Mutating a nanobody against a putative LmbE-like protein

The target is a putative LmbE-like protein from Cyanophyceae.

Target sequence: MLKLSLNQLRIALGAVVRDANYNILYNWLLRLKSQPLEANKKPAIVFSPHQDDETIGCGGMIALKRSLGIPVKVVFLTDGRYGSKPDWVHPENVIQYRQEEAHKALEVLGIEASQAEFLNQTDGSLAHLSSEKHNLLTAQLVEILQSFEPQEVYVPHHQDGHPDHEATYYLVQSAIEQSKMQIELLQYPIWMMWRNPLSSHQYFHKNVSAYRLSIGNFKHKKHQAIAAYKSQTPNLPSSFKQAIYSSYEMFFKN

Starting nanobody, numbered sequentially rather than by an antibody scheme: EVQLVESGGGVVQPGGSLRLSCAASGFTDRPRLSYWYRQAAGIERELIAAITRGGFAVYVDSVKGRFTISRDNSENTMYLQMNSLRAEDTGLYYCARRDLVLGPNIGFPYYKDSWGQGTLVTVSS

Here is the predicted structure of the unmutated complex.
């Protein structure tokens, strides 16, 4: 074992515990509590707080719909500036580099450049927007909904645990309500299951509305798209590989 | 050349009304968003109102119920109807528009904002 500080050892043990909990909860939800979600032909928008969330959570669904010629748009809310910064990415180029990674990932999934939009909110800011920024962002979200006319919208789970992810859910839900459009809202998990056991016990007893989508061979396109995020993938929890390599994607409804 | 030109500013007494106009020329498409900012002396510019292509509008709290943003059918002209004007509404009013344009070198779209020069509104008692 390498020589670690006490703080580094505590962090490493915490990650191991969260990975184990993720694996248990993921399999519990997938195998025992989820209902099948049928593939459909509904145009969709995926709202992604950061560049990679859309592929981790929805990459198979995106590839599946796009293989059938179904319109799919991806909207990135933040610029991702506080994500992982490997040594080979200069700090002043992070935003541009993450946008380039996103375009490469989306090309693999079948999304043309014209169907990717970047709203460039500051990473980490979505839960604490000033009234002015909140109003302008709301108008942008409503405009996107009105312009694209999706039948489905995909957002992070409202209890995903990351402030930007939870804020994205509420911002988009509010935009849908204010637009007066009839849109089905689906939630994808990113961090929701990566937590200590004490904070996750409710999901074993709660009546959850979990759905599993079979993505079949589109998992290979999902894996390829995730690999395009070279700056981010080395720092993902090891348990995320279970979801990345899965033949299913999991979504939640309220 | 692309231009935004504000008009309709002037001097008005408290409680009065003004209608600002923003004429756009040289643009090929309808904007994704159109909006008004104002700047009082010594203060940063603030968003007043924004409107989408579909007519959805947002307002800052201080003007809600008094100001109405709108656009004509051609969507080349945007308006701000200002009623029940107060002294604190004095300032330089800028129109702006946000367009989605295709980048020349990489071929993917980006948002571009265009700004007018401003029209002065003075509310004096």
């Amino acid at each position: 074992m390498l020589k670690l500080s006490l703080n580094q050892l505590r962090i490493a043990l915490g990650a191991v515990v969260r990975d184990a909990n993720y694996n248990i909860l993921y399999n519990w939800l997938l195998r025992l509590k989820s209902q099948p979600l049928e593939a459909n032909k509904k145009p969709a928008i995926v709202f992604s707080p950061h560049q990679d969330d859309e592929t981790i959570g929805c990459g198979g669904m995106i590839a599946l719909k796009r293989s059938l010629g179904i319109p799919v748009k991806v909207v990135f809310l933040t610029d991702g500036r506080y994500g992982s910064k490997p040594d080979w990415v200069h700090p002043e180029n992070v935003i541009q580099y993450r946008q380039e990674e996103a375009h490469k990932a989306l090309e693999v999934l079948g999304i043309e450049a014209s169907q990717a939009e970047f709203l460039n909110q500051t990473d980490g800011s979505l839960a604490h927007l000033s009234s002015e920024k909140h109003n302008l962002l709301t108008a942008q979200l409503v405009e996107i909904l009105q312009s694209f006319e999706p039948q489905e919208v995909y957002v992070p789970h409202h209890q995903d645990g990351h402030p930007d992810h939870e804020a994205t859910y509420y911002l988009v839900q509010s935009a849908i309500e204010q637009s007066k459009m009839q849109i089905e809202l689906l939630q994808y998990p990113i961090w929701m299951m990566w937590r200590n056991p004490l904070s996750s016990h409710q999901y074993f007893h709660k009546n959850v509305s979990a759905y599993r989508l079979s993505i079949g061979n589109f998992k290979h396109k999902k894996h390829q798209a995730i690999a395009a995020y070279k700056s981010q993938t080395p720092n993902l929890p090891s348990s995320f590989k279970q979801a990345i390599y899965s033949s299913y994607e999991m979504f939640f409804k309220n | 050349e692309v231009q935004l030109v504000e008009s309709g500013g002037g001097v008005v007494q408290p409680g009065g009304s003004l209608r600002l106009s923003c004429a756009a020329s040289g643009f090929t498409d309808r904007p994704r968003l159109s909006y008004w900012y104002r700047q009082a002396a010594g203060i940063e510019r603030e968003l007043i109102a924004a409107i989408t292509r579909g007519g959805f509008a947002v307002y800052v709290d201080s003007v809600k119920g008094r100001f109405t943003i709108s656009r004509d059918n051609s969507e080349n002209t945007m308006y701000l109807q200002m009623n029940s004007l107060r002294a604190e509404d004095t300032g330089l009013y800028y129109c702006a528009r946000r367009d989605l344009v295709l980048g020349p070198n990489i071929g993917f779209p980006y948002y571009k904002d265009s700004w007018g020069q401003g029209t002065l509104v003075t509310v004096s008692s």

All structures and binding outcomes here are computed predictions, not measurements.

Trial 1 makes Leu33Ile/Tyr110Ser: predicted binding deteriorates sharply versus the starting nanobody. In CDR1, Leu33 rests against the target's helical Ala139 and Gln140, whereas isoleucine meets Gln140 and Glu143. The binder's Arg53 also loses its hydrogen bond to target Ser147. Position 110, in CDR3, makes no lasting contact with either side chain. Beta-branched isoleucine may fit the helix less well, but the two mutations are not separated here. The starting nanobody remains the working design.

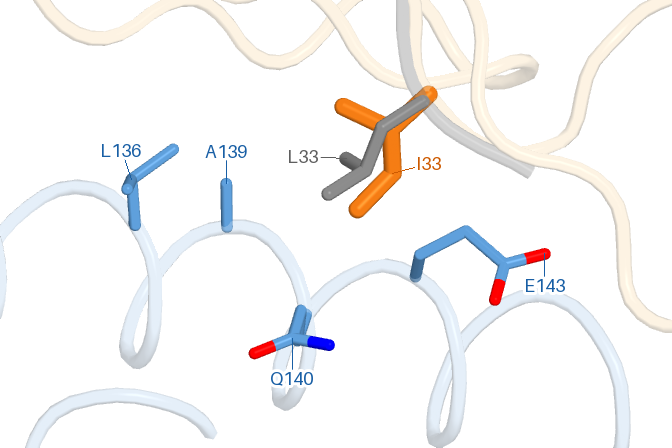
Leu33Ile, with the old side chain in gray, the new one in orange, and target Leu136, Ala139, Gln140 and Glu143 in blue. Dashes in these pictures mark polar contacts in a single prediction; the description keeps to bonds found in a majority of the models.

In trial 2, the Leu100Arg/Ile106Thr variant's predicted engagement with the target intensifies. Leu100 in CDR3 only grazes target Glu117, a strand residue. Arginine lies against that glutamate, forms a salt bridge with it and hydrogen bonds to the target backbone at Ser114 and Ala116, though it also approaches the like charge of target Lys73. Neither residue at binder position 106 holds a contact. Elsewhere, binder Pro109 gains target Ala113, and binder Arg53 loses its bond to target Ser147. The arginine's polar contacts are the likelier source of the gain, and both mutations enter the working design.

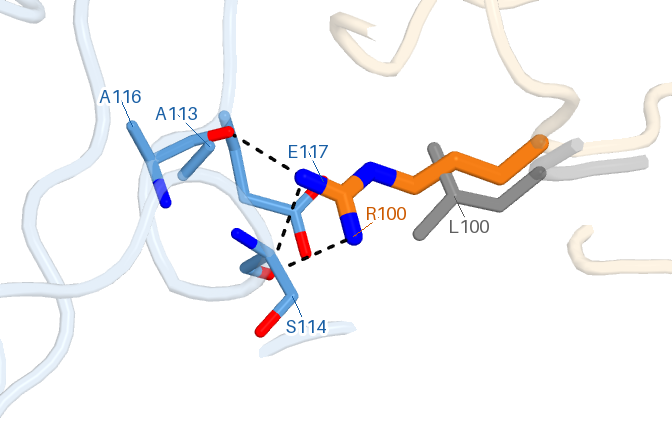
Leu100Arg beside target Ala113, Ser114, Ala116 and Glu117.

Owing to Arg98His in trial 3, the complex is predicted to weaken greatly. Arg98 in CDR3 hydrogen bonds to target Gln140. The histidine variant cannot be placed reliably on the target, so its contacts are unknown, although a shorter side chain could plausibly fail to reach the glutamine. Arg98 stays.

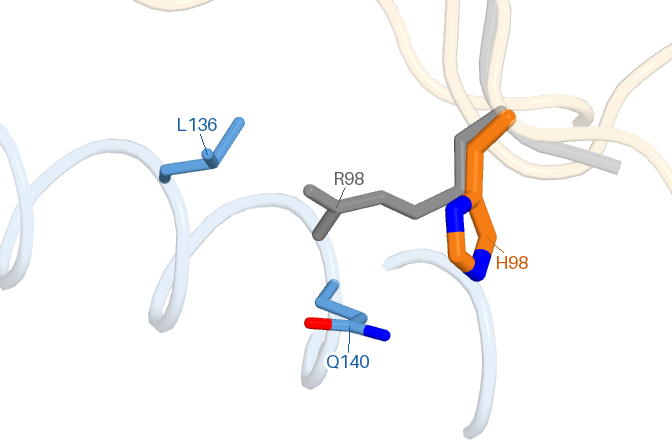
Arg98His, laid onto the earlier design's pose, with target Leu136 and Gln140.

For the Arg98Leu variant in trial 4, the interface is expected to bind worse. Leucine still touches target Gln140, but its side chain cannot form a hydrogen bond. Nearby, binder Arg100 loses its packing and salt bridge with target Glu117 and its bond to the backbone of target Ala116. Nonpolar contact seems a poor substitute for the bond to Gln140, and the mutation is dropped.

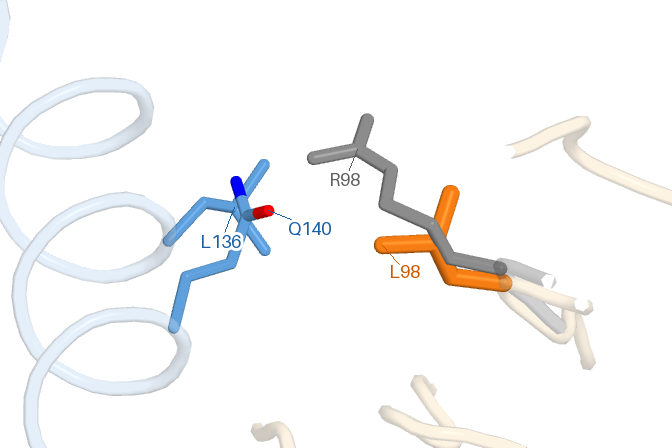
Arg98Leu with target Leu136 and Gln140.

Trial 5 makes Phe108Gly: computed binding deteriorates steeply versus the working design. The ring of Phe108 in CDR3 lies against target His103 and Ala113, while glycine leaves only a faint contact with Ala113. Losing the ring probably exposes this patch and may also loosen the loop. Phe108 is kept.

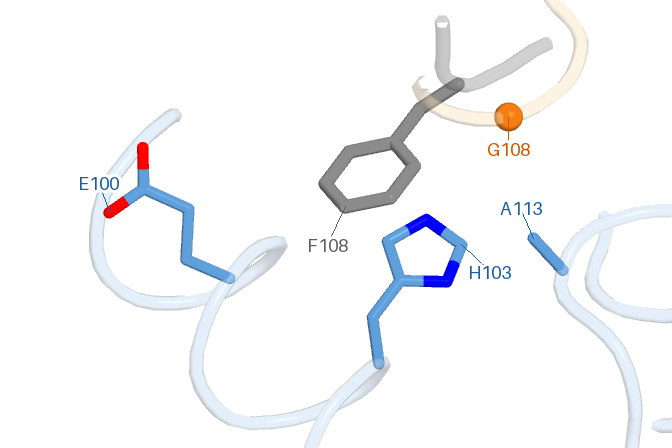
Phe108Gly near target Glu100, His103 and Ala113.

In trial 6, the Pro109Tyr variant's modelled engagement with the target grows stronger. Proline at this CDR3 position contacts target Ala113, and tyrosine covers both Ala113 and Ser114 of the same target loop. The neighbouring binder residue, Phe108, also gains contact with target Glu100. The larger side chain may help, as may freeing the backbone from proline's ring. Tyr109 joins the working design.

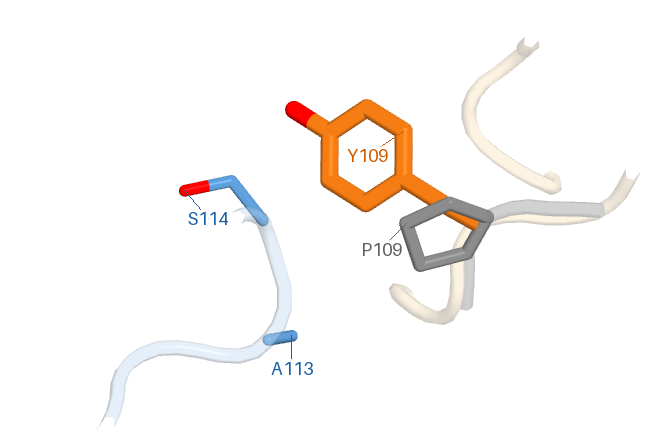
Pro109Tyr against target Ala113 and Ser114.

With Asn105Arg in trial 7, the complex is predicted to hold about as well as before. Asn105 in CDR3 has no stable partner, and arginine merely brushes target Gln96 and Glu100, forming no salt bridge. Binder Tyr37 picks up contact with target Glu132. A positive charge that is only near an acid apparently adds little, and the working design keeps Asn105.

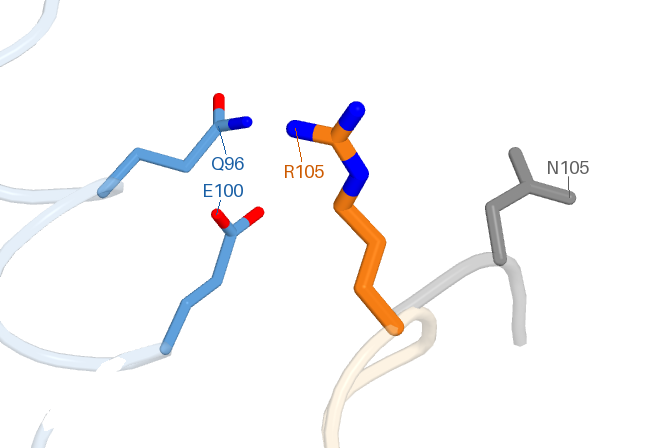
Asn105Arg, with the old binder laid onto the new pose, near target Gln96 and Glu100.

For Arg53Ser/Leu100 restored by Arg100Leu in trial 8, the modelled interface binds far worse. In CDR2, Arg53 forms a salt bridge with target Glu143, which serine replaces with side-chain and backbone hydrogen bonds. Leucine at binder position 100 gives up the salt bridge to target Glu117 and the bonds to the backbone of Ser114 and Ala116. Binder Arg32 also loses its bridge to target Glu143, while binder Thr52 gains target Val142. Removing charge pairs at two acidic sites probably explains the drop, though each mutation's share is unknown. Both arginines stay.

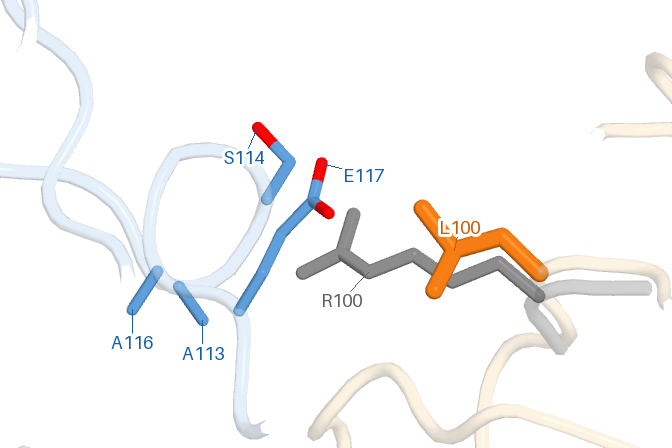
Arg100Leu beside target Ala113, Ser114, Ala116 and Glu117.

Trial 9 repeats Arg98Leu, now alongside Tyr109, and predicted binding of the target again deteriorates. Leucine once more trades the hydrogen bond to target Gln140 for simple packing, and binder Arg100 again loses its bond to target Ala116. Binder Phe56 and Val58 let go of target Thr138 and Ala139, respectively. New contacts from binder Arg32 and Tyr37 evidently do not compensate, so Arg98 is retained.

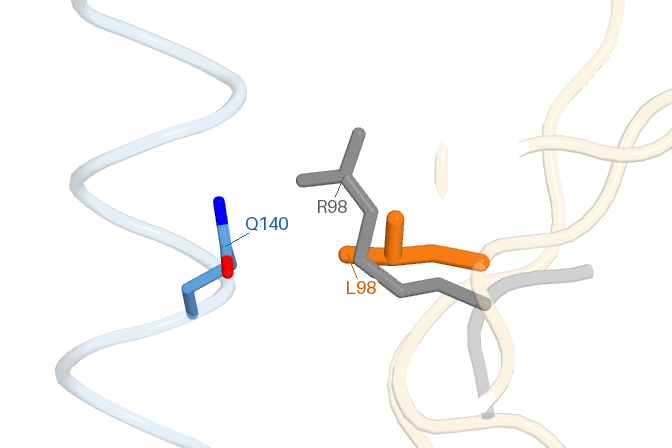
Arg98Leu next to target Gln140.

Trial 10 makes Thr52His/Tyr111Lys: predicted binding falls far below that of the working design. Thr52 in CDR2 sits against target Ala139 and Glu143 and hydrogen bonds to Gln146. Tyr111 in CDR3 bonds to target Glu117 and leans on Leu119. No dependable arrangement of the variant complex emerges, so there are no new contacts to interpret. Histidine may crowd the helix, or lysine may miss the ring's packing, but neither can be singled out. Both are discarded.

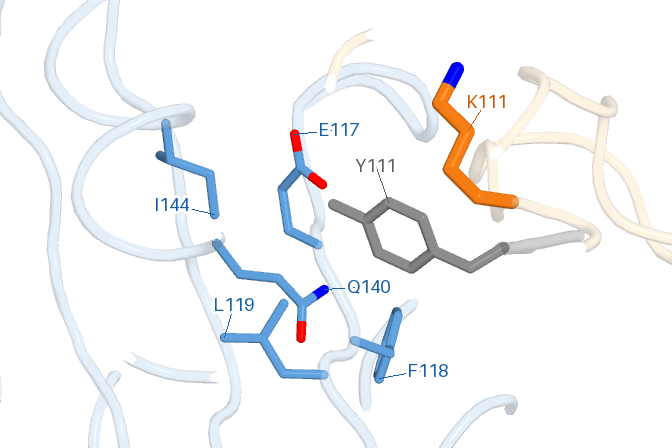
Tyr111Lys, laid onto the earlier design's pose, with target Glu117, Phe118, Leu119, Gln140 and Ile144.

In trial 11, the Gly54Lys/Val58Ile variant's engagement with the target is expected to intensify. Both positions lie in CDR2. Gly54 scarcely reaches target Gln146, whereas lysine runs along that residue, hydrogen bonds to its backbone and forms a salt bridge with target Glu149. Isoleucine keeps valine's contact with target Asn135 and exchanges Ala139 for Thr138. Binder Leu47 and Tyr111 gain packing, while the losses include the bridge from binder Arg32 to target Glu117 and a backbone bond from binder Leu47 to target Glu132. The new charge pair and the larger aliphatic side chain could each contribute, and both are carried forward.

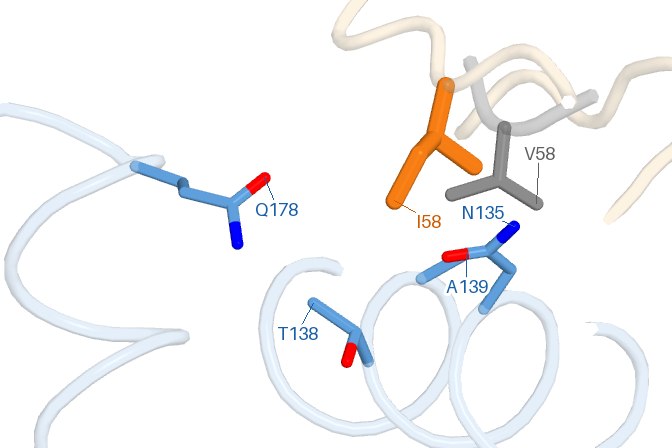
Val58Ile among target Asn135, Thr138, Ala139 and Gln178.

Owing to Tyr110Ser in trial 12, the modelled complex strengthens. Tyrosine only skims target Phe118 and Asn120, while serine hydrogen bonds to Asn120, and binder Asn105 now meets target Gln96. The smaller residue may let CDR3 settle closer. This result points toward Leu33Ile as the liability in trial 1, although the surrounding design has changed since then. Ser110 enters the working design.

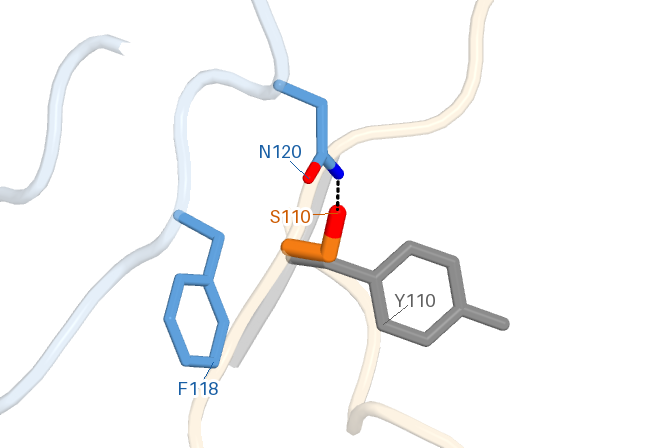
Tyr110Ser with target Phe118 and Asn120.

For the Phe108Thr variant in trial 13, the interface is predicted to bind worse. In the working design, Phe108 now nestles between helix and strand, touching target Ala102, His103, Leu106, Ala113, Ala116 and Phe118. Threonine reaches only His103. Binder Arg32 and Arg100 gain contacts, while binder Arg53 and Asn105 lose some. As with glycine, a small side chain seems unable to cover this largely nonpolar site, so Phe108 stays.

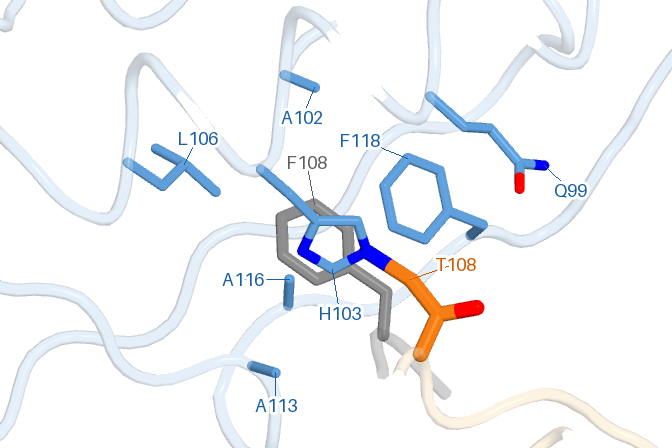
Phe108Thr among target Gln99, Ala102, His103, Leu106, Ala113, Ala116 and Phe118.

After Tyr109Asp/Tyr111Phe in trial 14, computed binding of the target deteriorates severely. Tyr109 rests on target Ser114 and makes backbone-to-backbone hydrogen bonds with Ala116 and Phe118, whereas aspartate retains only a glancing contact with Phe118. Phenylalanine at binder position 111 keeps target Leu119 but loses the hydrogen bond to Glu117 and the packing against Glu117 and Gln140. Binder Arg32 gains salt bridges, while binder Arg53 loses contacts with target Glu143 and Ser147. An added negative charge near the acidic strand and the missing hydroxyl are both plausible causes. Neither mutation is kept.

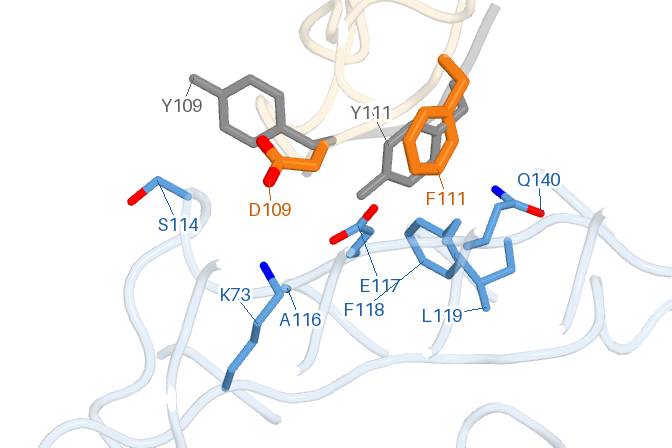
Tyr109Asp/Tyr111Phe with target Lys73, Ser114, Ala116, Glu117, Phe118, Leu119 and Gln140.

The best design is the one from trial 12, carrying Gly54Lys/Val58Ile/Leu100Arg/Ile106Thr/Pro109Tyr/Tyr110Ser. It is predicted to bind far better than the start, and its interface is modelled with confidence.

Final sequence: EVQLVESGGGVVQPGGSLRLSCAASGFTDRPRLSYWYRQAAGIERELIAAITRKGFAIYVDSVKGRFTISRDNSENTMYLQMNSLRAEDTGLYYCARRDRVLGPNTGFYSYKDSWGQGTLVTVSS

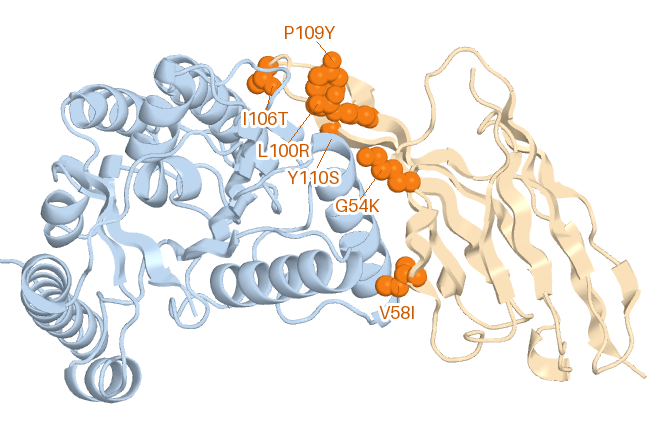
The whole final complex, with the target in pale blue, the binder in pale orange and the side chains that differ from the start as orange spheres.

The predictions favor a binder that meets this target's acids with long, positively charged side chains: Arg100 for target Glu117, Arg53 for target Glu143 and Lys54 for target Glu149. Along the target helix from Glu132 to Ser147, they favor a hydrogen bond from binder Arg98 to target Gln140. Binder Leu33, Thr52, Phe56 and Ile58 pack along the same helix, though none is tested alone.

At the target's strand and the helix beside it, the predictions favor a large aromatic residue at binder position 108, tyrosine over proline at 109, and a small hydrogen-bonding residue at 110. Binder Tyr111 supplies both a ring and a hydroxyl there. They disfavor shrinking Phe108 or replacing Arg98 with histidine or leucine. On the less certain evidence of paired mutations, they also disfavor removing the binder's arginines at 53 and 100, isoleucine at 33, histidine at 52, aspartate at 109 and replacing Tyr111.